The target is a putative TetR family transcriptional regulator from Rhodococcus.

Target sequence: MSSGEASILTAAKALFAERGYASTTIKDIAVAAGYSPALVMKIYGSKARLYSAAIPSAPPMDEDPNADATGNIGCQLVEKLVARRESDETDPWAMLAVHVHEAPDPDAARAEIKERYVHGIARRIGDTEPGLVRSQVVVSLLLGLATGMRTLELLGEDSLSSKDLIRRYGSLIQTVVDEIEPVSEHESDISGTVEE

Starting nanobody, numbered sequentially along the chain: EVQLVESGGGLVQPGGSLRLSCAASGRLSGVFLFGWFRQAPGKGRELVASILRRAGVQYYPDSVEGRFTISRDNAKRMVYLQMNSLRAEDTAVYYCAAIEYGGDLDNPAYWGQGTQVTVSS

This is the structural model for those sequences.
Amino acid sequence: MSSGEASILTAAKALFAERGYASTTIKDIAVAAGYSPALVMKIYGSKARLYSAAIPSAPPMDEDPNADATGNIGCQLVEKLVARRESDETDPWAMLAVHVHEAPDPDAARAEIKERYVHGIARRIGDTEPGLVRSQVVVSLLLGLATGMRTLELLGEDSLSSKDLIRRYGSLIQTVVDEIEPVSEHESDISGTVEE
Amino acid sequence: EVQLVESGGGLVQPGGSLRLSCAASGRLSGVFLFGWFRQAPGKGRELVASILRRAGVQYYPDSVEGRFTISRDNAKRMVYLQMNSLRAEDTAVYYCAAIEYGGDLDNPAYWGQGTQVTVSS
Repeated sequence: MSSGEASILTAAKALFAERGYASTTIKDIAVAAGYSPALVMKIYGSKARLYSAAIPSAPPMDEDPNADATGNIGCQLVEKLVARRESDETDPWAMLAVHVHEAPDPDAARAEIKERYVHGIARRIGDTEPGLVRSQVVVSLLLGLATGMRTLELLGEDSLSSKDLIRRYGSLIQTVVDEIEPVSEHESDISGTVEE
Repeated sequence: EVQLVESGGGLVQPGGSLRLSCAASGRLSGVFLFGWFRQAPGKGRELVASILRRAGVQYYPDSVEGRFTISRDNAKRMVYLQMNSLRAEDTAVYYCAAIEYGGDLDNPAYWGQGTQVTVSS
């Protein structure tokens, strides 16, 4: 991949995450990357092809340089959502549903987002279970919080302080992270010990 | 509706460093990116750095790549340009600019008044 393609993809990832497919133009991507719209179209052929090329590069959750593997993972995850809101930064979590629904190929977009976000969380929390149910629940909770805060303006400072939000929602997520997989049922009469 | 005020220009020796600041005020929600432009005497304005307001993605032309660094602090409504390894050809008036969604680098919607940077031995 040429350095020009890398720059275009970096800009496309950021803008599609910020505004979704329909609201992002080739012109905006080209301007952000320092290229003409004509050149971007020459390389990729369509906005849909550019979107498909950009999706796999969403940041993995397990590559957070500030992550503390020994700390409260639930609070760390919520702290990031709150920090992005406070700094008026793009929040990829708040845009995931829009990206799937607005993507030129929604099934492919869904599959790529699930791979990056569910498996990223699974690695972060140590979920190795087939199906990754704990990880899917954590992703669902983060999606709900991010969407609620950014799209519906829920849980603003006048309703709940950022510190309390991190503690409350972080604890909710941590409960899922700490969930112990049920032990398979066994037959006690085979053990040869019977309590009276 | 956006106002931009630059500061931090001055006289510096070749090889030196300066940090420019741009204070942004007004309604920034429509601002797509901030840019630093410069204009040397007898020349047109040229882009030297840009940064996406929300996502923070940076762009630099080859002439300053590796020497200049743009950054922003959205909470403080500030945009910065760190200029290192300055050369005589970097002498110019430096402008902060804001581009709205759908705009382009040739026609920024908003400009500051500029700050002079002079690199001389």

All structures and binding outcomes described here come from computation, not from experiment.

## Design 1: Val57

Binder Val57 to Ser, in CDR2, makes predicted binding much weaker. Valine rests against target Thr10, and with serine the nanobody has no reliable modelled placement. The smaller, polar side chain may give up useful nonpolar contact. The starting sequence remains the working design.

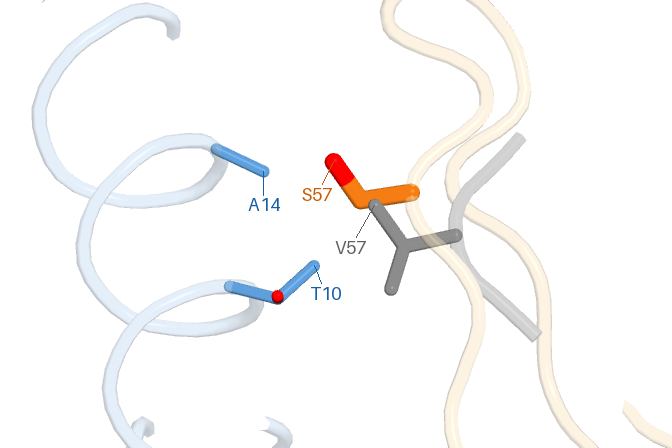
Binder Val57 to Ser, with the old side chain in gray, the new one in orange, and target Thr10 and Ala14 in blue. Here and below, any dashes link polar atoms that lie close in one sampled model; the description keeps to bonds found in a majority of the models.

## Design 2: Arg54

Binder Arg54 to His, in CDR2, is predicted to be beneficial. Arginine forms a salt bridge with target Glu18 but also lies near the like charge of target Arg150. Histidine keeps the packing on Glu18 without the bridge, and binder Arg53 loses its own bridge to target Asp88. Relief of repulsion by a mostly neutral ring plausibly outweighs both losses. His54 enters the working design.

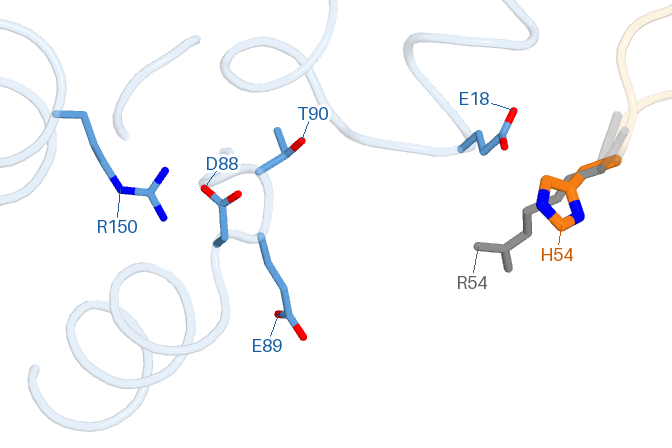
Binder Arg54 to His, with target Glu18, Asp88 and Arg150.

## Design 3: Leu33 and Leu52

With binder Leu33 to Gly in CDR1 and Leu52 to Phe in CDR2, predicted binding is far weaker. Leu33 covers target Val31 and Ala32, while Leu52 meets target Leu15 and Ala32. The variant cannot be placed with confidence. Glycine may leave a cavity and phenylalanine may crowd the patch, but their effects are not separable.

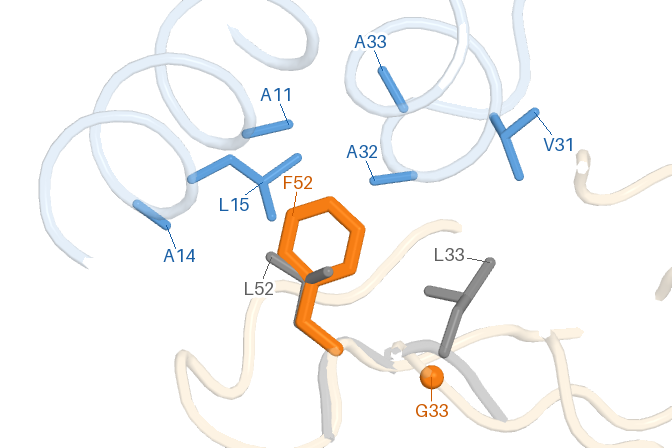
Binder Leu33 to Gly and Leu52 to Phe, overlaid on the earlier pose with target Leu15, Val31 and Ala32.

## Design 4: Phe32 and Leu52

Pairing binder Phe32 to Tyr with Leu52 to Ile is predicted to be strongly deleterious. Phe32, in CDR1, lies against target Leu15, Asp28 and Val31, sharing Leu15 with binder Leu52. An added hydroxyl and a shifted branch look conservative, yet no dependable complex emerges to show which matters.

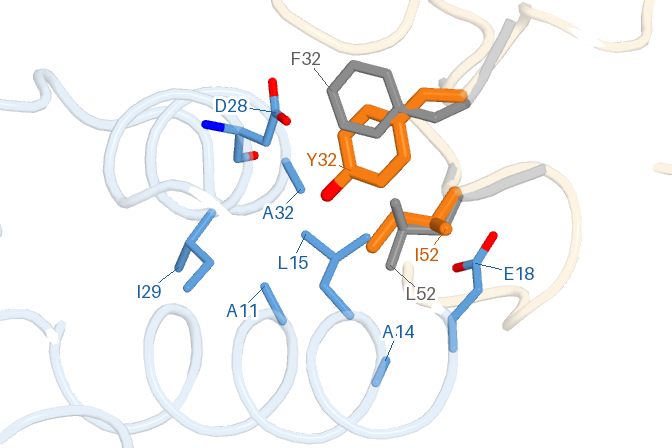
Binder Phe32 to Tyr and Leu52 to Ile on the earlier pose, with target Leu15, Asp28 and Ala32.

## Design 5: Phe32 and Tyr59

Binder Phe32 to Tyr together with Tyr59 to Leu gives much weaker predicted binding. In the working design, Tyr59 of CDR2 rests on target Ala33 and Gly34, where a helix runs into a loop. Two aromatic contacts change at once, and the modelled arrangement is too uncertain to blame either.

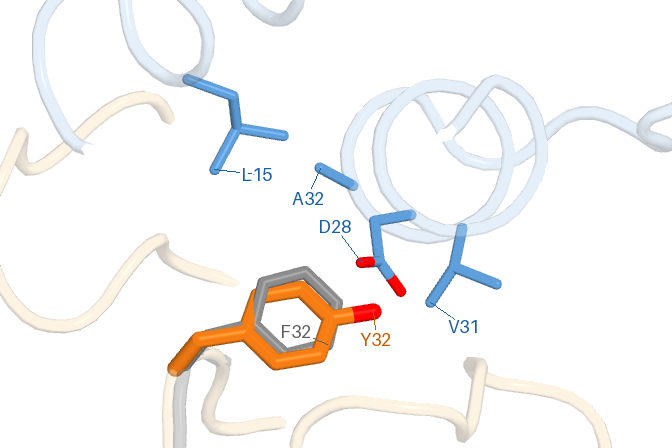
Binder Phe32 to Tyr on the earlier pose, with target Leu15, Asp28 and Val31.

## Design 6: Leu52 and Tyr59

Predicted binding is much weaker for binder Leu52 to Ile plus Tyr59 to Leu. Ile52 still meets target Leu15 and Ala32, Leu59 still meets target Ala33 and Gly34, and binder Ala55 gains packing against target Ala14. These contacts do not explain the decline.

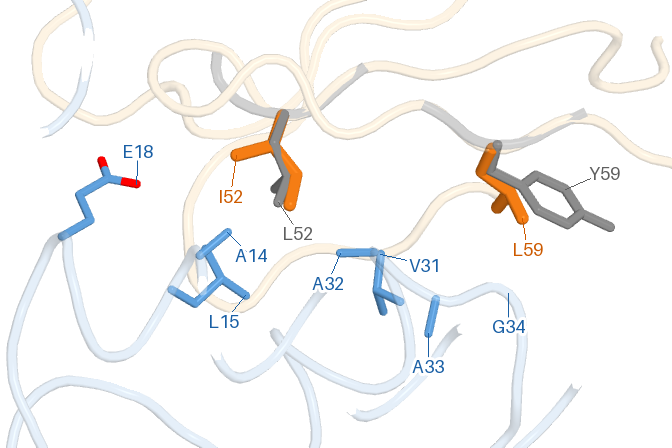
Binder Leu52 to Ile and Tyr59 to Leu in the new pose, with target Leu15, Ala32, Ala33 and Gly34.

## Design 7: Val57 and Tyr101

Binder Val57 to Ala and Tyr101 to Phe are together predicted to be highly deleterious. Tyr101, in CDR3, hydrogen bonds to target Glu18 and leans on target Arg19. Phenylalanine lacks the hydroxyl for that bond, and alanine offers less surface to target Thr10. Either loss could account for the absence of a credible binding geometry.

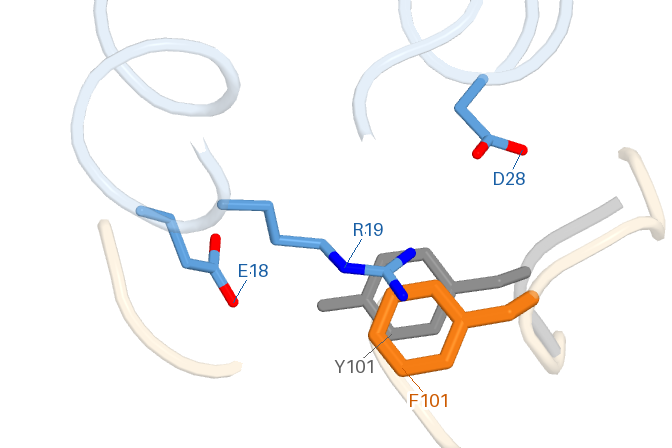
Binder Tyr101 to Phe on the earlier pose, with target Glu18, Arg19 and Asp28.

## Design 8: Ser50 and Leu52

The binder CDR2 replacements Ser50 to Asn and Leu52 to Ile leave predicted binding far weaker. Serine grazes target Ala32, and asparagine only brushes target Val31 and Ala32. Isoleucine keeps leucine's partners, so the contacts offer little explanation. Ile52 also appears in designs 4 and 6, suggesting that branching near the backbone fits poorly here, though none of these tests it alone.

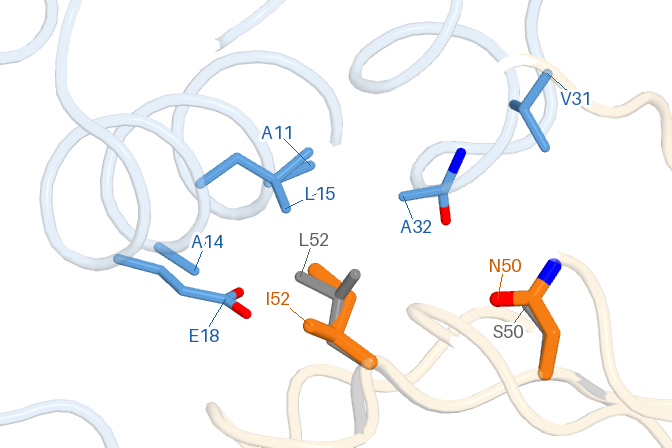
Binder Ser50 to Asn and Leu52 to Ile in the new pose, with target Leu15, Val31 and Ala32.

## Design 9: His54 and Ala55

Binder His54 to Arg with Ala55 to Ser is predicted to be strongly deleterious. His54 sits against target Glu18, and Ala55 just reaches target Ala14. The variant has no trustworthy placement. Restored repulsion from target Arg150 would agree with design 2, but serine may contribute too.

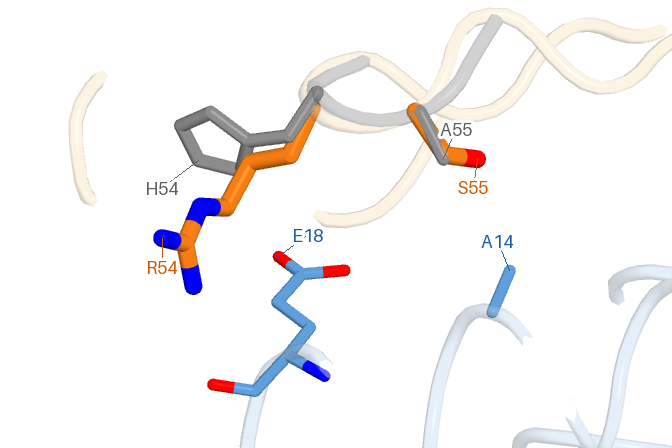
Binder His54 to Arg and Ala55 to Ser on the earlier pose, with target Ala14 and Glu18.

## Design 10: Tyr59 and Pro108

With binder Tyr59 to Leu and Pro108 to Lys, predicted binding is stronger. Position 59 leaves target Ala33 and Gly34 for Thr10, Ala11 and Ala32, small helical residues whose methyl groups suit leucine. Position 108, in CDR3, makes no lasting target contact before or after.

The surrounding interface shifts as well. Binder Ser50 gains a hydrogen bond to the backbone of target Ala32, framework Asp62 bonds to target Ser3, and binder Ile99 meets target Val31. Binder Phe32, Leu52 and Val57 lose their packing on target Val31, Ala32 and Thr10, respectively. Since Leu59 accompanies weaker predictions in designs 5 and 6, its value seems to depend on context, and removing proline may let CDR3 adjust. Both replacements join His54 in the working design.

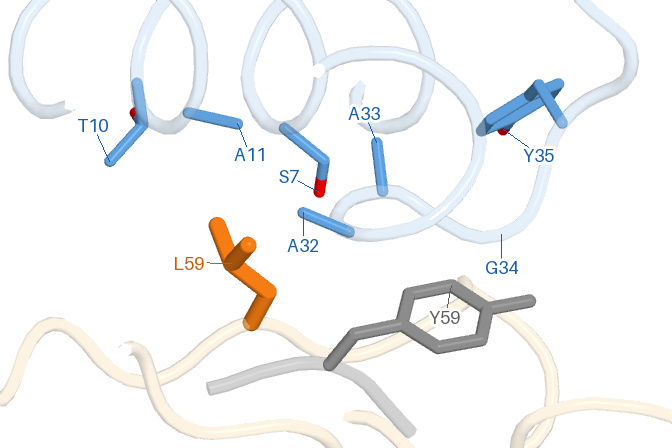
Binder Tyr59 to Leu, with target Thr10, Ala11, Ala32, Ala33 and Gly34.

## Design 11: Phe32 and Gly102

Binder Phe32 to Asp plus Gly102 to Tyr makes predicted binding much weaker. Phe32 contacts target Leu15 and Asp28, while the Gly102 backbone in CDR3 hydrogen bonds to target Lys27 and Asp28. No convincing complex forms in the model. Aspartate may repel Asp28, and tyrosine may obstruct the close approach that glycine allows.

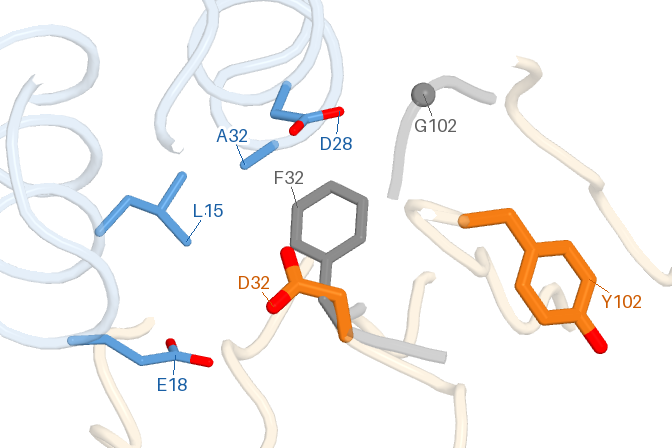
Binder Phe32 to Asp and Gly102 to Tyr on the earlier pose, with target Leu15, Glu18 and Asp28.

## Design 12: Phe32 and Ser50

Combining binder Phe32 to Tyr with Ser50 to Asn is predicted to be beneficial. Tyrosine preserves the ring's packing on target Leu15 and Asp28 and adds a hydrogen bond to the Asp28 backbone. The longer asparagine bonds to the backbone of both target Val31 and Ala32, where serine reaches only Ala32.

Either new bond could help. Both replacements appear earlier in much weaker predictions, with other partners, so the rearrangement in design 10 may be what accommodates them. The working design takes both.

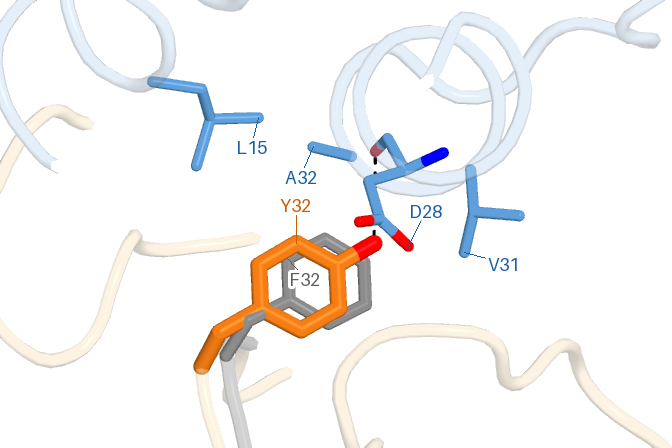
Binder Phe32 to Tyr in the new pose, with target Leu15, Asp28, Val31 and Ala32.

## Design 13: Tyr32 and Leu33

Predicted binding is far weaker after binder Tyr32 to Phe and Leu33 to Phe. The first removes the hydroxyl that bonds to target Asp28, and the second puts a ring where leucine fits against target Val31 and Ala32. Earlier working designs tolerate Phe32, which points toward crowding at binder position 33, although the uncertain structure cannot confirm it.

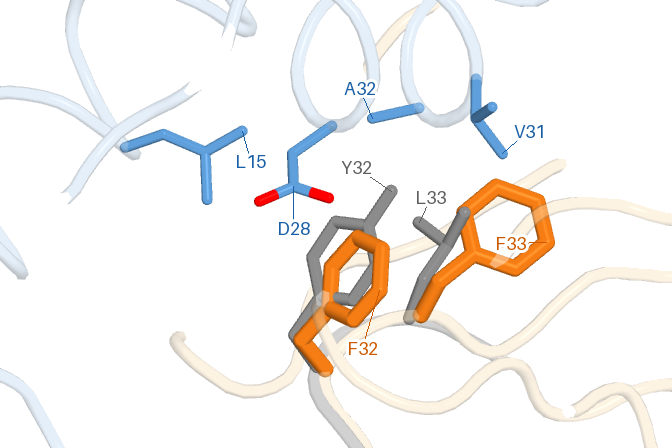
Binder Tyr32 to Phe and Leu33 to Phe on the earlier pose, with target Asp28, Val31 and Ala32.

## Design 14: Asn50 and Tyr101

Binder Asn50 to Asp with Tyr101 to Arg is predicted to be highly deleterious. The model finds no reliable orientation. Unlike asparagine, aspartate cannot donate hydrogen bonds to the backbone carbonyls of target Val31 and Ala32. Arginine might pair with target Glu18, but it would also bring positive charge beside target Arg19.

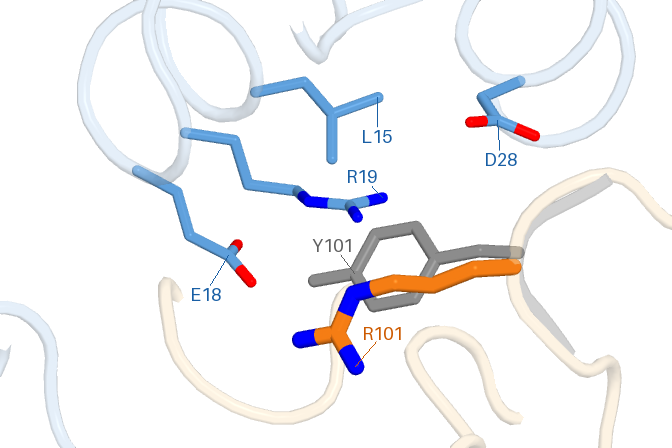
Binder Tyr101 to Arg on the earlier pose, with target Glu18 and Arg19.

## Design 15: Tyr32

Binder Tyr32 to Lys alone gives much weaker predicted binding. Lysine stays against target Asp28 and forms a salt bridge with it, but loses the backbone hydrogen bond and the packing on target Leu15. The charge pair apparently cannot replace a ring that covers nonpolar surface.

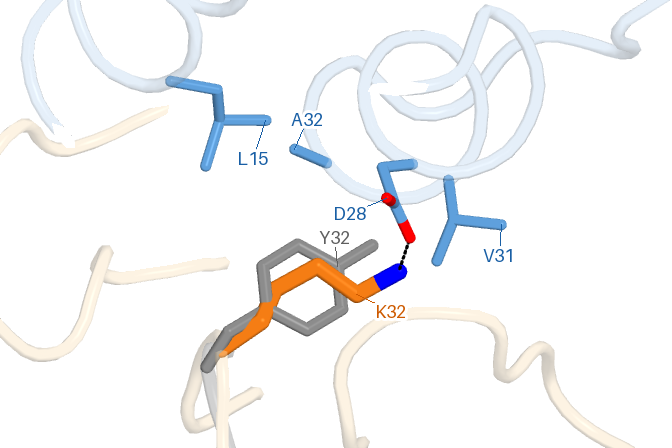
Binder Tyr32 to Lys, with target Leu15 and Asp28.

## Design 16: Val57 and Asp104

Binder Val57 to Ala and Asp104 to Glu are jointly predicted to be deleterious. Position 57 has only glancing contact either way. Asp104, in CDR3, packs and forms a salt bridge with target Lys27, which the longer glutamate merely skims. Binder Gly102 also loses its bond to Lys27. Binder Leu105 and Asp106 pick up that lysine and Tyr101 meets target Asp28, but these gains seem insufficient.

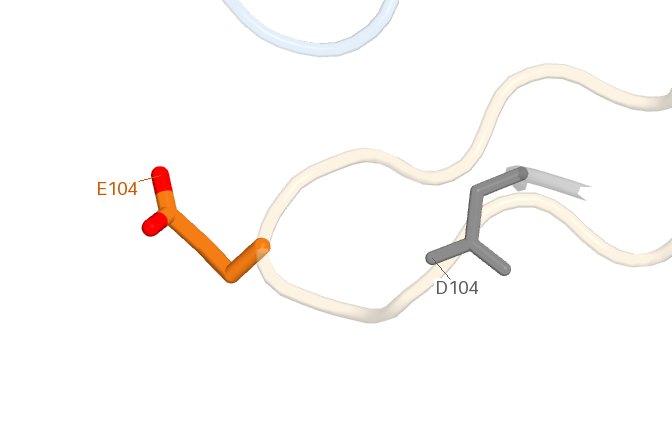
Binder Asp104 to Glu in the new pose, with no target residue near enough to draw.

## Design 17: Arg53 and Gly103

With binder Arg53 to Lys and Gly103 to Gln, predicted binding is weaker. Neither residue at position 53 holds a target contact. Gly103 lightly touches target Lys27, Asp28 and Val31, whereas glutamine has no consistent partner. Binder Gly102 and Asp104 release Lys27, while binder Asp106 bridges to it and Asn107 bonds to target Asp28. As in design 16, the existing CDR3 arrangement appears preferable.

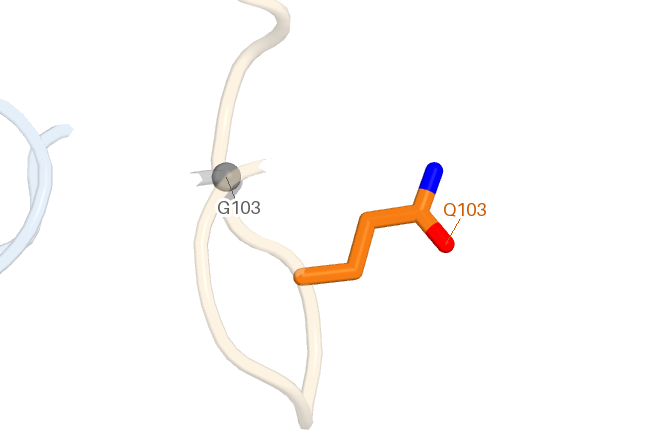
Binder Gly103 to Gln in the new pose, with no target residue in drawing range.

## Design 18: Tyr32 and Leu33

Binder Tyr32 to Trp plus Leu33 to Trp is predicted to be strongly deleterious. The existing pair covers target Leu15, Asp28, Val31 and Ala32, and the variant yields no dependable pose. Two indole rings probably exceed the available space, and the tyrosine hydroxyl is lost too.

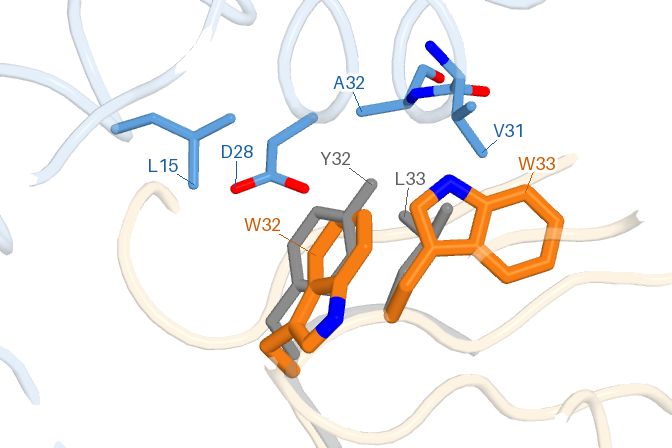
Binder Tyr32 to Trp and Leu33 to Trp on the earlier pose, with target Leu15, Asp28, Val31 and Ala32.

## What the predictions favor

Design 12 is the best overall, with far stronger predicted binding than the start. It carries Phe32 to Tyr, Ser50 to Asn, Arg54 to His, Tyr59 to Leu and Pro108 to Lys.

Final sequence: EVQLVESGGGLVQPGGSLRLSCAASGRLSGVYLFGWFRQAPGKGRELVANILRHAGVQLYPDSVEGRFTISRDNAKRMVYLQMNSLRAEDTAVYYCAAIEYGGDLDNKAYWGQGTQVTVSS

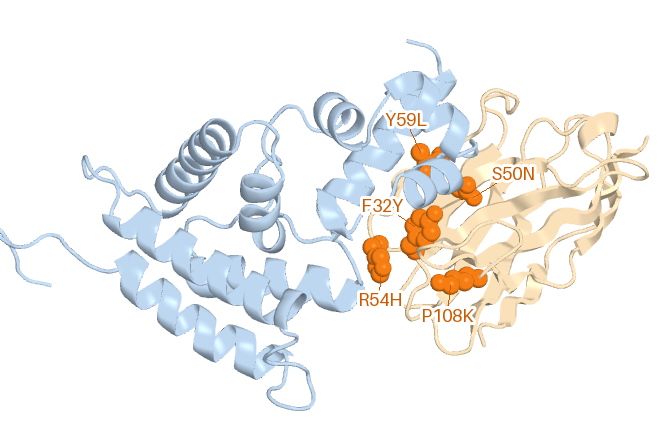
The final complex, with the target pale blue, the binder pale orange and side chains that differ from the start as orange spheres.

The predictions favor moderately sized nonpolar side chains against the target's helices. Binder Leu33, Leu52 and Ile99 cover target Leu15, Val31 and Ala32, while binder Leu59, introduced alongside Lys108, reaches target Ser7, Thr10, Ala11 and Ala32.

Around this core, they favor neutral hydrogen bond donors: binder Tyr32 and Asn50 for the target backbone, and Tyr101 for target Glu18. Histidine is preferred over arginine at binder position 54. Binder Gly102 and Asp104 hold target Lys27, and binder Asp62 bonds to target Ser3.

The clearest things to avoid, from single replacements, are lysine at binder position 32 and, in the starting context, serine at 57. Paired replacements also argue against glycine or aromatics at 33, isoleucine or phenylalanine at 52, aspartate at 32 or 50, and changes to CDR3 positions 101 to 104. An added salt bridge does not by itself ensure stronger predicted binding to this target.